Nanobody design against a Lachnospiraceae DUF2922 domain-containing protein

Target sequence: MEITKRSLVLVFGTPAGKEETITISNPGESLEGTQIKAVMDTVLATGAVGEKSAVDSIVGAKYVIQQVDEVNLEQA

Starting nanobody (VHH, 120 residues): QVKLQQSGGGLVQPGGSLRLSCAASESISDVIAIGWYRQAPGNQRELVATILNEVGIIYADSVKGRFTISRDNAKNTVYLQMNNLEPGDTAVYYCNLNRYDPYGRREDYWGQGTQVTVSS

Here is the predicted structure of the unmutated complex.
Amino acid sequence: MEITKRSLVLVFGTPAGKEETITISNPGESLEGTQIKAVMDTVLATGAVGEKSAVDSIVGAKYVIQQVDEVNLEQA
Amino acid sequence: QVKLQQSGGGLVQPGGSLRLSCAASESISDVIAIGWYRQAPGNQRELVATILNEVGIIYADSVKGRFTISRDNAKNTVYLQMNNLEPGDTAVYYCNLNRYDPYGRREDYWGQGTQVTVSS
């Protein structure tokens, strides 16, 4: 089992009830939820996301992980 | 009170490069975010690039691959390297620093603005 890509996805809501995301491809390795929340609060306050649509709420944050499990083709 | 002193900018031909600097009067190693916004006449201020401390870096889609944000914590300075400039990059560029004060209140600080003009 091998993890090949790990991204942090920040999910925000818009006034129209849609979601906008920011994807961070190389997130810090030991982030706490409070650190991520502080960053998301800052994004809301500065308008740093949603170039075409303002965001007004936090929906959540998640890691998206790609992993590869090689199949052993040996016959037993 | 944090003071942000900007330098760099100017007139450049399309395809050219510029580097913007923003020196803070206090440490930038523990802020929540530090980065760059821009505003063209008649438009809203928009994100260009920001460092989200310990989390990562955000770039606007329009500048990805052409602009690079970096910082030097020893000099309390953030930089924006702008390559392959286009006329649409013409704007006043502002650095911004965001942090919490000891009471948990959000503080925003802005630099004075630096004009970047891309014209043949």

The site on the target combines a helical surface (Gln35, Ile36, Ala38, Val39, Thr42, Val43, Ala45, Thr46), strand residues (Leu8, Ile22, Thr23, Ile24) and loop residues (Asn26, Pro27, Gly28, Leu31, Ala48, Val49). The starting binder meets it with all three CDRs and part of its framework. Numbering is sequential along each chain and follows no antibody scheme.

All structures and effects on binding are computational predictions, not measurements. Each step changes the template, meaning the best design so far, and is compared with it.

Step 1. Were the binder to take on L52E in CDR2, the predicted result would be a loss of binding. Leu52 packs against the target's Val39, whereas the glutamate variant has no reliable pose. Burying a carboxylate against a nonpolar surface is probably too costly.

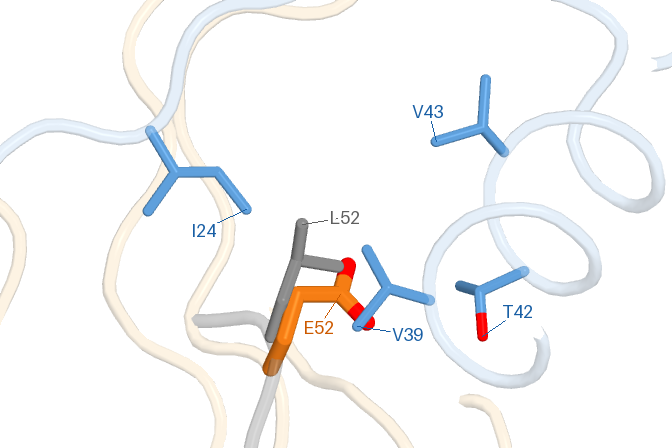
L52E near the target's Ile24, Val39, Thr42 and Val43, with the old side chain gray, the new one orange and target residues blue. These views use one predicted model apiece and draw its polar contacts as dashes; only those that persist from model to model count as bonds in the text.

Step 2. The I58V variant, also changed in CDR2, is predicted to bind about as tightly as the template. Ile58 rests on the target's strand at Ile22, and valine reaches both Ile22 and Ile24. The smaller branched hydrocarbon seems to serve equally well, and the template stays as it is.

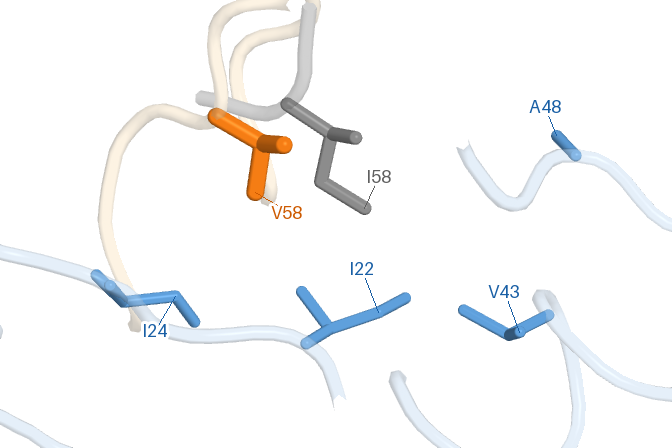
I58V beside the target's Ile22, Ile24, Val43 and Ala48.

Step 3. If the binder is given S29I and D30S, it is expected to bind much as before. Neither CDR1 position holds a steady contact with the target, before or after, which may explain the indifference. The pair is not kept.

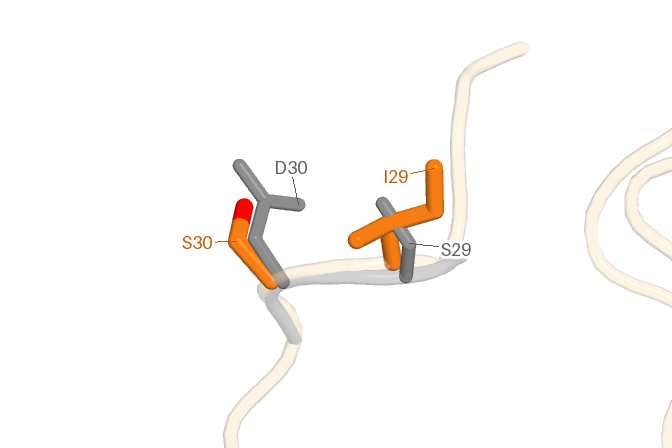
S29I and D30S, with no target residue close enough to draw.

Step 4. Grafting I58E onto the template loosens its predicted grip. Isoleucine lies against the target's Ile22, but with glutamate the complex cannot be placed with confidence. This hydrophobic part of the strand likely offers a charge nothing in return for the water it must shed.

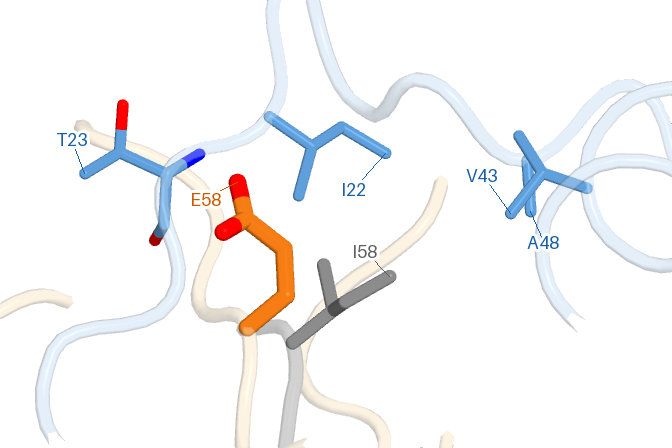
I58E with the target's Ile22, Thr23, Val43 and Ala48.

Step 5. When introduced together, E54V in CDR2 and N98T in CDR3 impair predicted binding. Glu54 hydrogen-bonds to the target's Gln35, while Asn98 both packs and hydrogen-bonds at the target's Thr42. Valine has no polar side-chain group and threonine has less reach than asparagine, so either could be responsible. The variant's pose is uncertain.

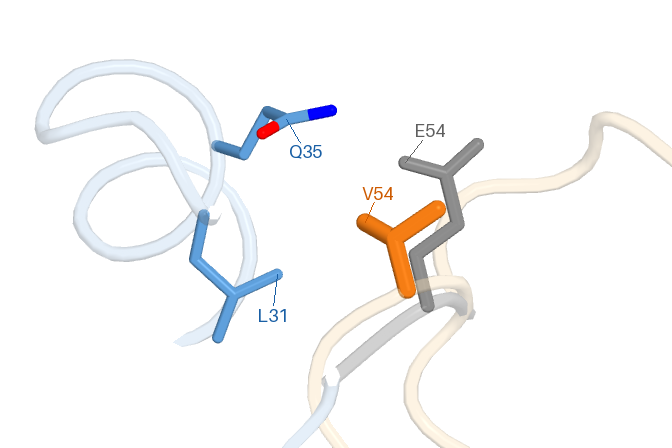
E54V near the target's Leu31 and Gln35.

Step 6. Were the binder to take on N98G and Y100A, the computed result would be weaker binding. These CDR3 changes strip away the side chains that meet the target's helix at Thr42 and Ala38, respectively, and no dependable pose remains. Lost surface coverage is a plausible cause, though the two effects cannot be separated.

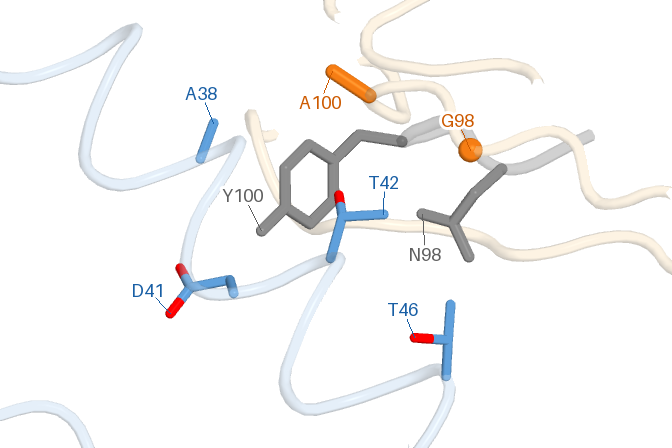
N98G and Y100A with the target's Ala38, Asp41, Thr42 and Thr46.

Step 7. The D108E variant is predicted to bind more tightly than the template. Asp108 in CDR3 has no steady target contact, while glutamate, one methylene longer, just brushes the target's Thr46. Elsewhere, framework Leu47 gains packing on the target's Val49, although the binder's Asp61 comes near the target's like-charged Glu51. The benefit may lie partly in how the framework settles. D108E joins the template.

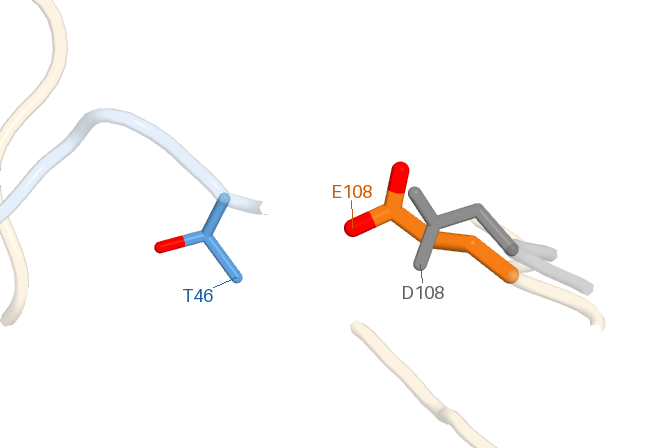
D108E next to the target's Thr46.

Step 8. If the binder is given E54D and I57Y in CDR2, it will likely bind worse, according to the prediction. Glu54's hydrogen bond to the target's Gln35 gives way to a backbone hydrogen bond between Asp54 and the target's Gly28. Position 57 only grazes the target's Ile24 with either residue, and the binder's Asp61 moves away from the target's Glu51. Shorter reach at 54 or added bulk at 57 could account for the loss.

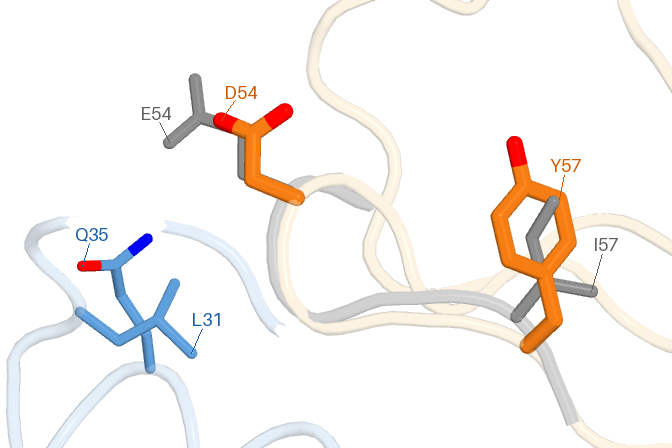
E54D and I57Y with the target's Leu31 and Gln35.

Step 9. Grafting I58L onto the template leaves its predicted grip about the same. Ile58 at this point packs on the target's Ile22 and Ile24, and leucine retains only Ile22. The binder's Glu108 gains a hydrogen bond to the target's Thr46, and the like-charge approach to the target's Glu51 disappears. Another aliphatic residue thus seems acceptable, but the template keeps isoleucine.

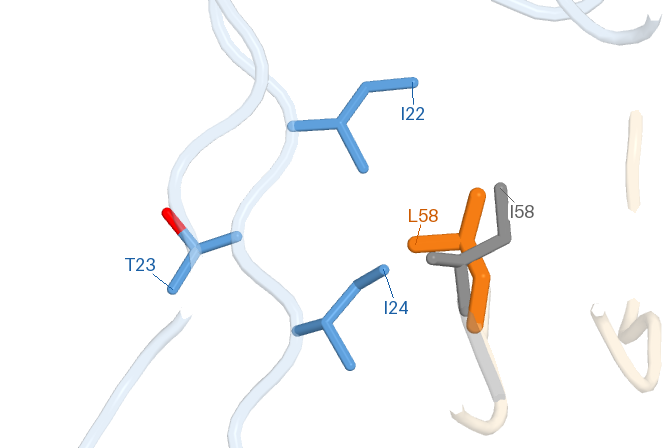
I58L beside the target's Ile22, Thr23 and Ile24.

Step 10. When introduced into CDR2, G56Y severely impairs predicted binding. Glycine scarcely meets the target's Ile24, whereas tyrosine packs against Ile24, Leu31 and Val39, and the pose shifts. The binder's Ile32 leaves the target's Val39, and its Tyr37 leaves Thr46 and Ala48. Its Leu47 and Asn98 find new packing, but its Glu46 nears the target's Glu51, a like charge. The ring probably acts as a wedge, making contacts of its own at the expense of the overall fit.

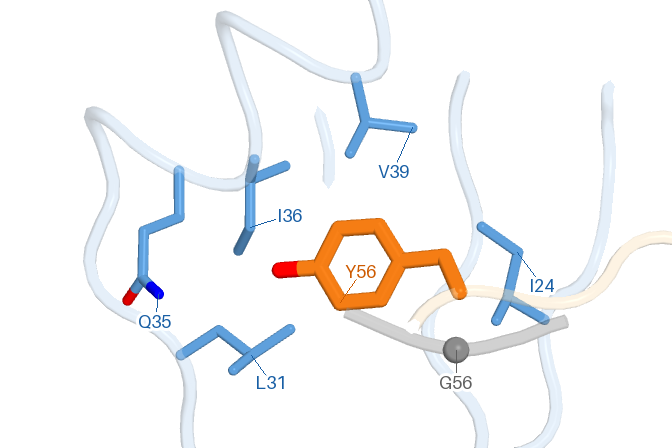
G56Y among the target's Ile24, Leu31, Gln35, Ile36 and Val39.

Step 11. Were the binder to take on I58K, the predicted result would be a large loss of binding. Isoleucine covers the target's Ile22 and Ile24, while lysine yields no trustworthy pose. Together with step 4, this suggests that the patch disfavors charge of either sign.

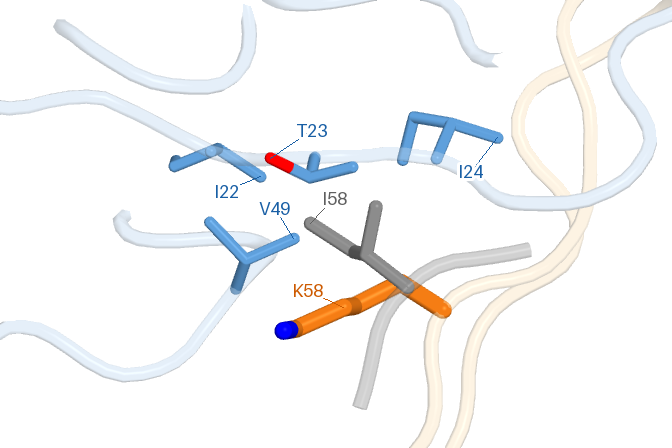
I58K with the target's Ile22, Thr23, Ile24 and Val49.

Step 12. The variant with L52F and I58L is modelled as binding more tightly than the template. Phe52 keeps leucine's contact with the target's Val39 and extends to Val43, while Leu58 holds Ile22 and gives up Ile24. The binder's Val55 gains packing on the target's Gln35 and its Glu108 hydrogen-bonds to Thr46, though its Ile32 loses Val39. Since I58L alone is neutral in step 9, the gain points to Phe52, whose ring presumably covers the nonpolar helix face more fully. Both changes enter the template.

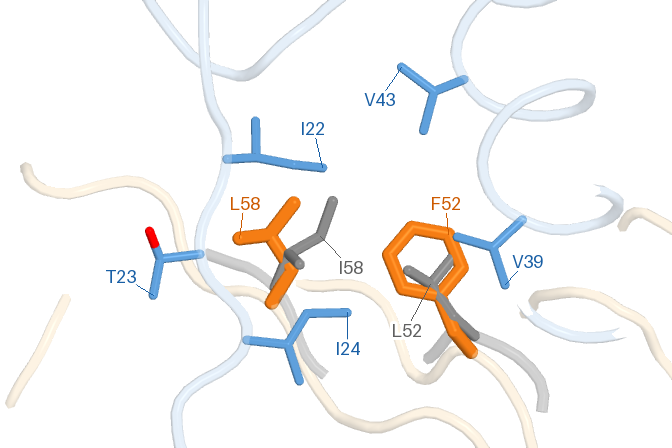
L52F and I58L against the target's Ile22, Thr23, Ile24, Val39 and Val43.

Step 13. If the binder is given F52K, it is expected to bind far worse. The ring spanning the target's Val39 and Val43 becomes a flexible, charged chain, and the pose is no longer well defined. As with glutamate in step 1, a charge appears ill suited to these valines.

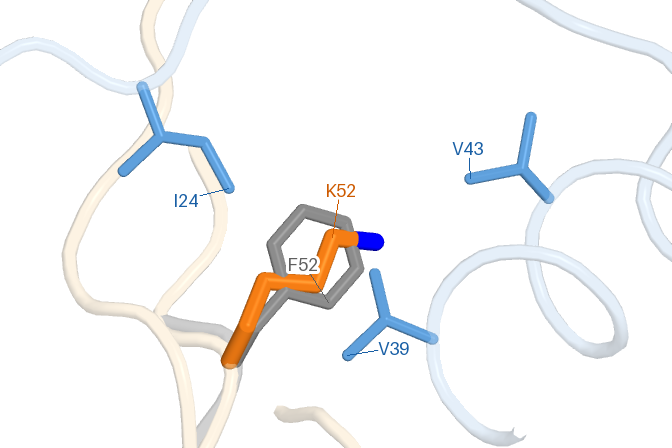
F52K near the target's Ile24, Val39 and Val43, with the variant laid onto the earlier design's pose.

Step 14. Grafting N53G onto the template improves its predicted grip. Neither asparagine nor glycine at this CDR2 position touches the target steadily, but the binder's Ile32 regains its packing on the target's Val39. Glycine allows backbone angles that other residues disfavor and may let the loop seat more comfortably, though the contacts do not establish this. N53G is carried forward.

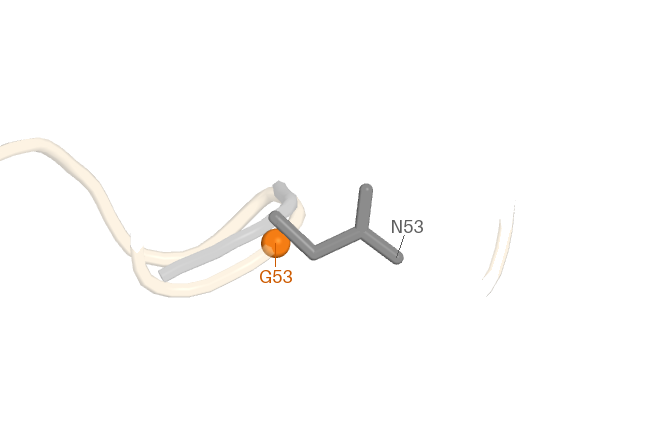
N53G, with no target residue near enough to be shown.

Step 15. When introduced into the binder, L58Y impairs predicted binding. Tyrosine packs on the target's Ile22 just as leucine does. The binder's Ile32 gains contact with the target's Thr42 and its Tyr37 hydrogen-bonds to Thr46, but its Leu47 comes off Val49. The large ring may fit less well than an aliphatic chain and disturb the nearby framework packing.

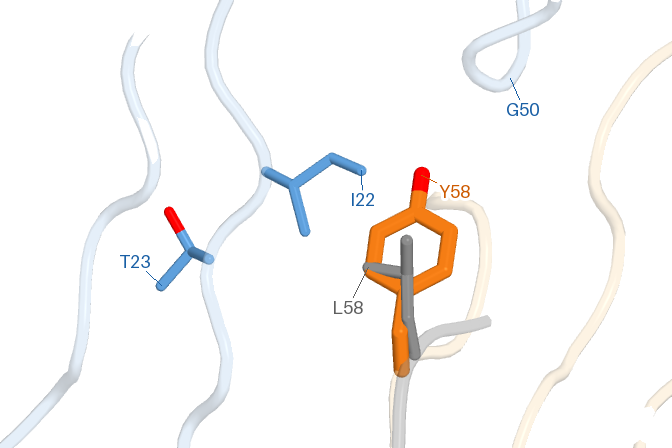
L58Y beside the target's Ile22, Thr23 and Gly50.

Step 16. Were the binder to take on N98P and R106K, the computed result would be a steep drop in binding. In the template, Asn98 packs on the target's Thr42, and Arg106 in CDR3 only skims Thr42 and Ala45. The variant has no reliable pose. Proline could distort the base of CDR3 by restricting the backbone and removing its amide hydrogen, but a contribution from lysine cannot be excluded.

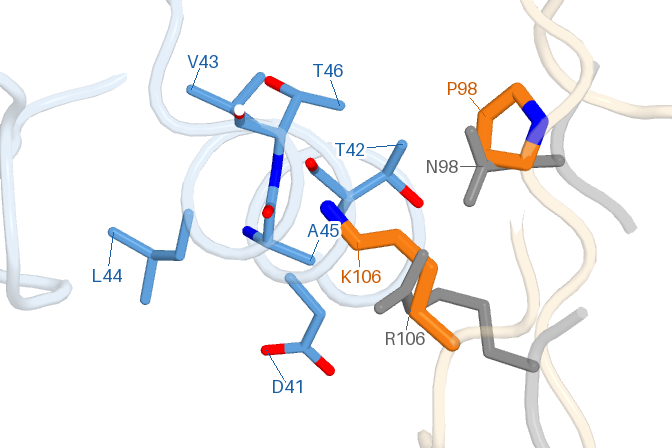
N98P and R106K along the target's Asp41 to Thr46, with the variant laid onto the earlier design's pose.

Step 17. The variant with V55A and Y100M is predicted to bind far less tightly than the template. Val55 makes a backbone hydrogen bond with the target's Gly28 and nestles against Leu31, Gln35 and Val39, whereas alanine merely grazes Pro27. Tyr100 rests on the target's Ala38, while methionine only brushes Thr34. The pose shifts, with the binder's Phe52 reaching the target's Ile24 and its Leu47 leaving Val49. Both changes give up packing, so either may drive the loss.

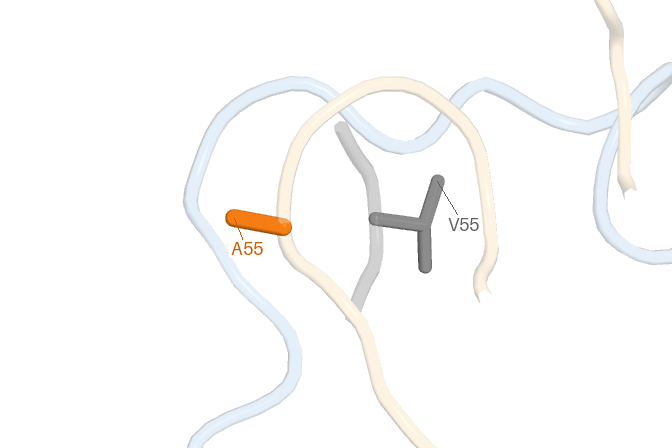
V55A, with the old binder laid onto the new pose and no target residue close enough to draw.

Step 18. If the binder is given D30S and F52L, its predicted binding is much worse. Position 30 stays out of steady contact, while Leu52 holds the target's Val39 but no longer reaches Val43. The binder's Val55 trades the target's Gln35 for Ile36, and its Leu47 loses Val49. D30S is part of the neutral pair in step 3, so removal of the ring is the likelier cause, in agreement with step 12.

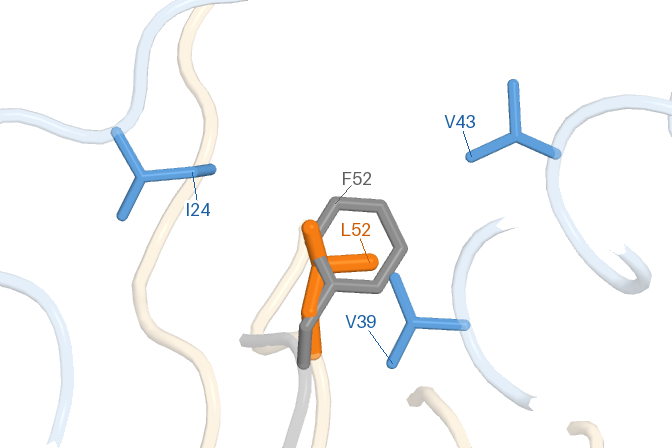
F52L with the target's Ile24, Val39 and Val43.

Step 19. Grafting I32L onto the template loosens its predicted grip. Ile32 in CDR1 packs on the target's Ala38 and Val39, but leucine only lightly touches Ala38 and Thr42. The two residues are isomers, so the position of the branch, rather than size, probably decides the fit against the helix.

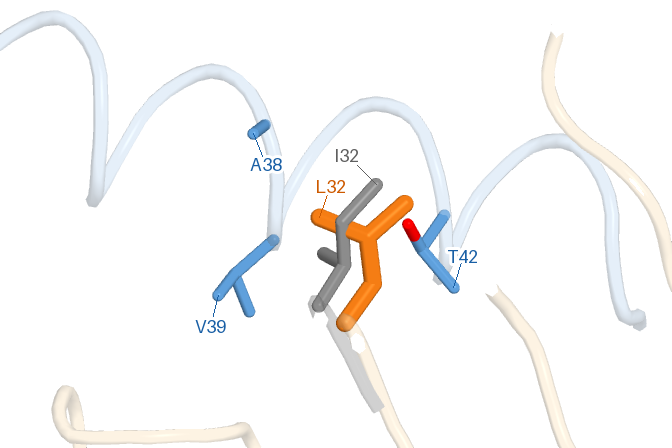
I32L next to the target's Ala38, Val39 and Thr42.

The best design overall is the template from step 14, carrying L52F, N53G, I58L and D108E. It is predicted to bind far better than the starting nanobody, with moderate confidence in the modelled interface.

Final sequence: QVKLQQSGGGLVQPGGSLRLSCAASESISDVIAIGWYRQAPGNQRELVATIFGEVGILYADSVKGRFTISRDNAKNTVYLQMNNLEPGDTAVYYCNLNRYDPYGRREEYWGQGTQVTVSS

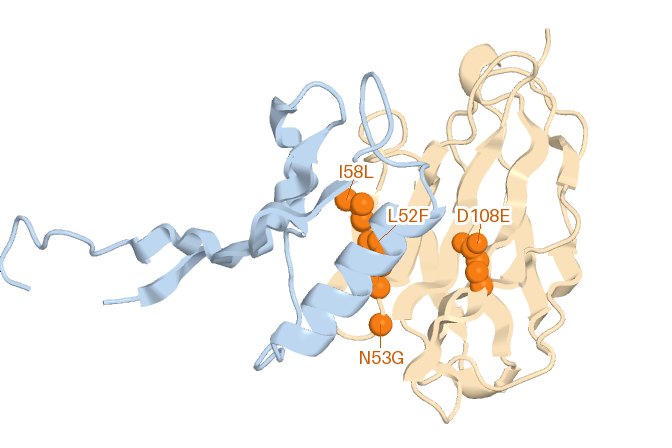
The whole final complex, with the target pale blue, the binder pale orange and side chains that differ from the start as orange spheres.

The predictions favor a binder that covers the target's helix and neighboring strand with well-fitted nonpolar side chains. Around the target's Val39, that means phenylalanine at binder position 52, reaching on to Val43, and isoleucine at 32, which also meets Ala38. Val55 completes this cluster, and the backbone of binder residues 54 and 55 hydrogen-bonds to the target's Gly28. The target's Ile22 is best served by an aliphatic residue at 58, where valine, isoleucine and leucine perform alike.

Around this core, the binder's Asn98 and Tyr100 lie on the target's Thr42 and Ala38, and framework Tyr37 and Leu47 hold the region from Thr46 to Val49. Glu54, Val55, Asn98 and Tyr100 look worth keeping, although the evidence comes only from paired changes. The predictions also prefer glycine at 53 and glutamate at 108, perhaps for indirect reasons. They disfavor charge at 52 or 58, tyrosine at 56 or 58, and leucine at 32.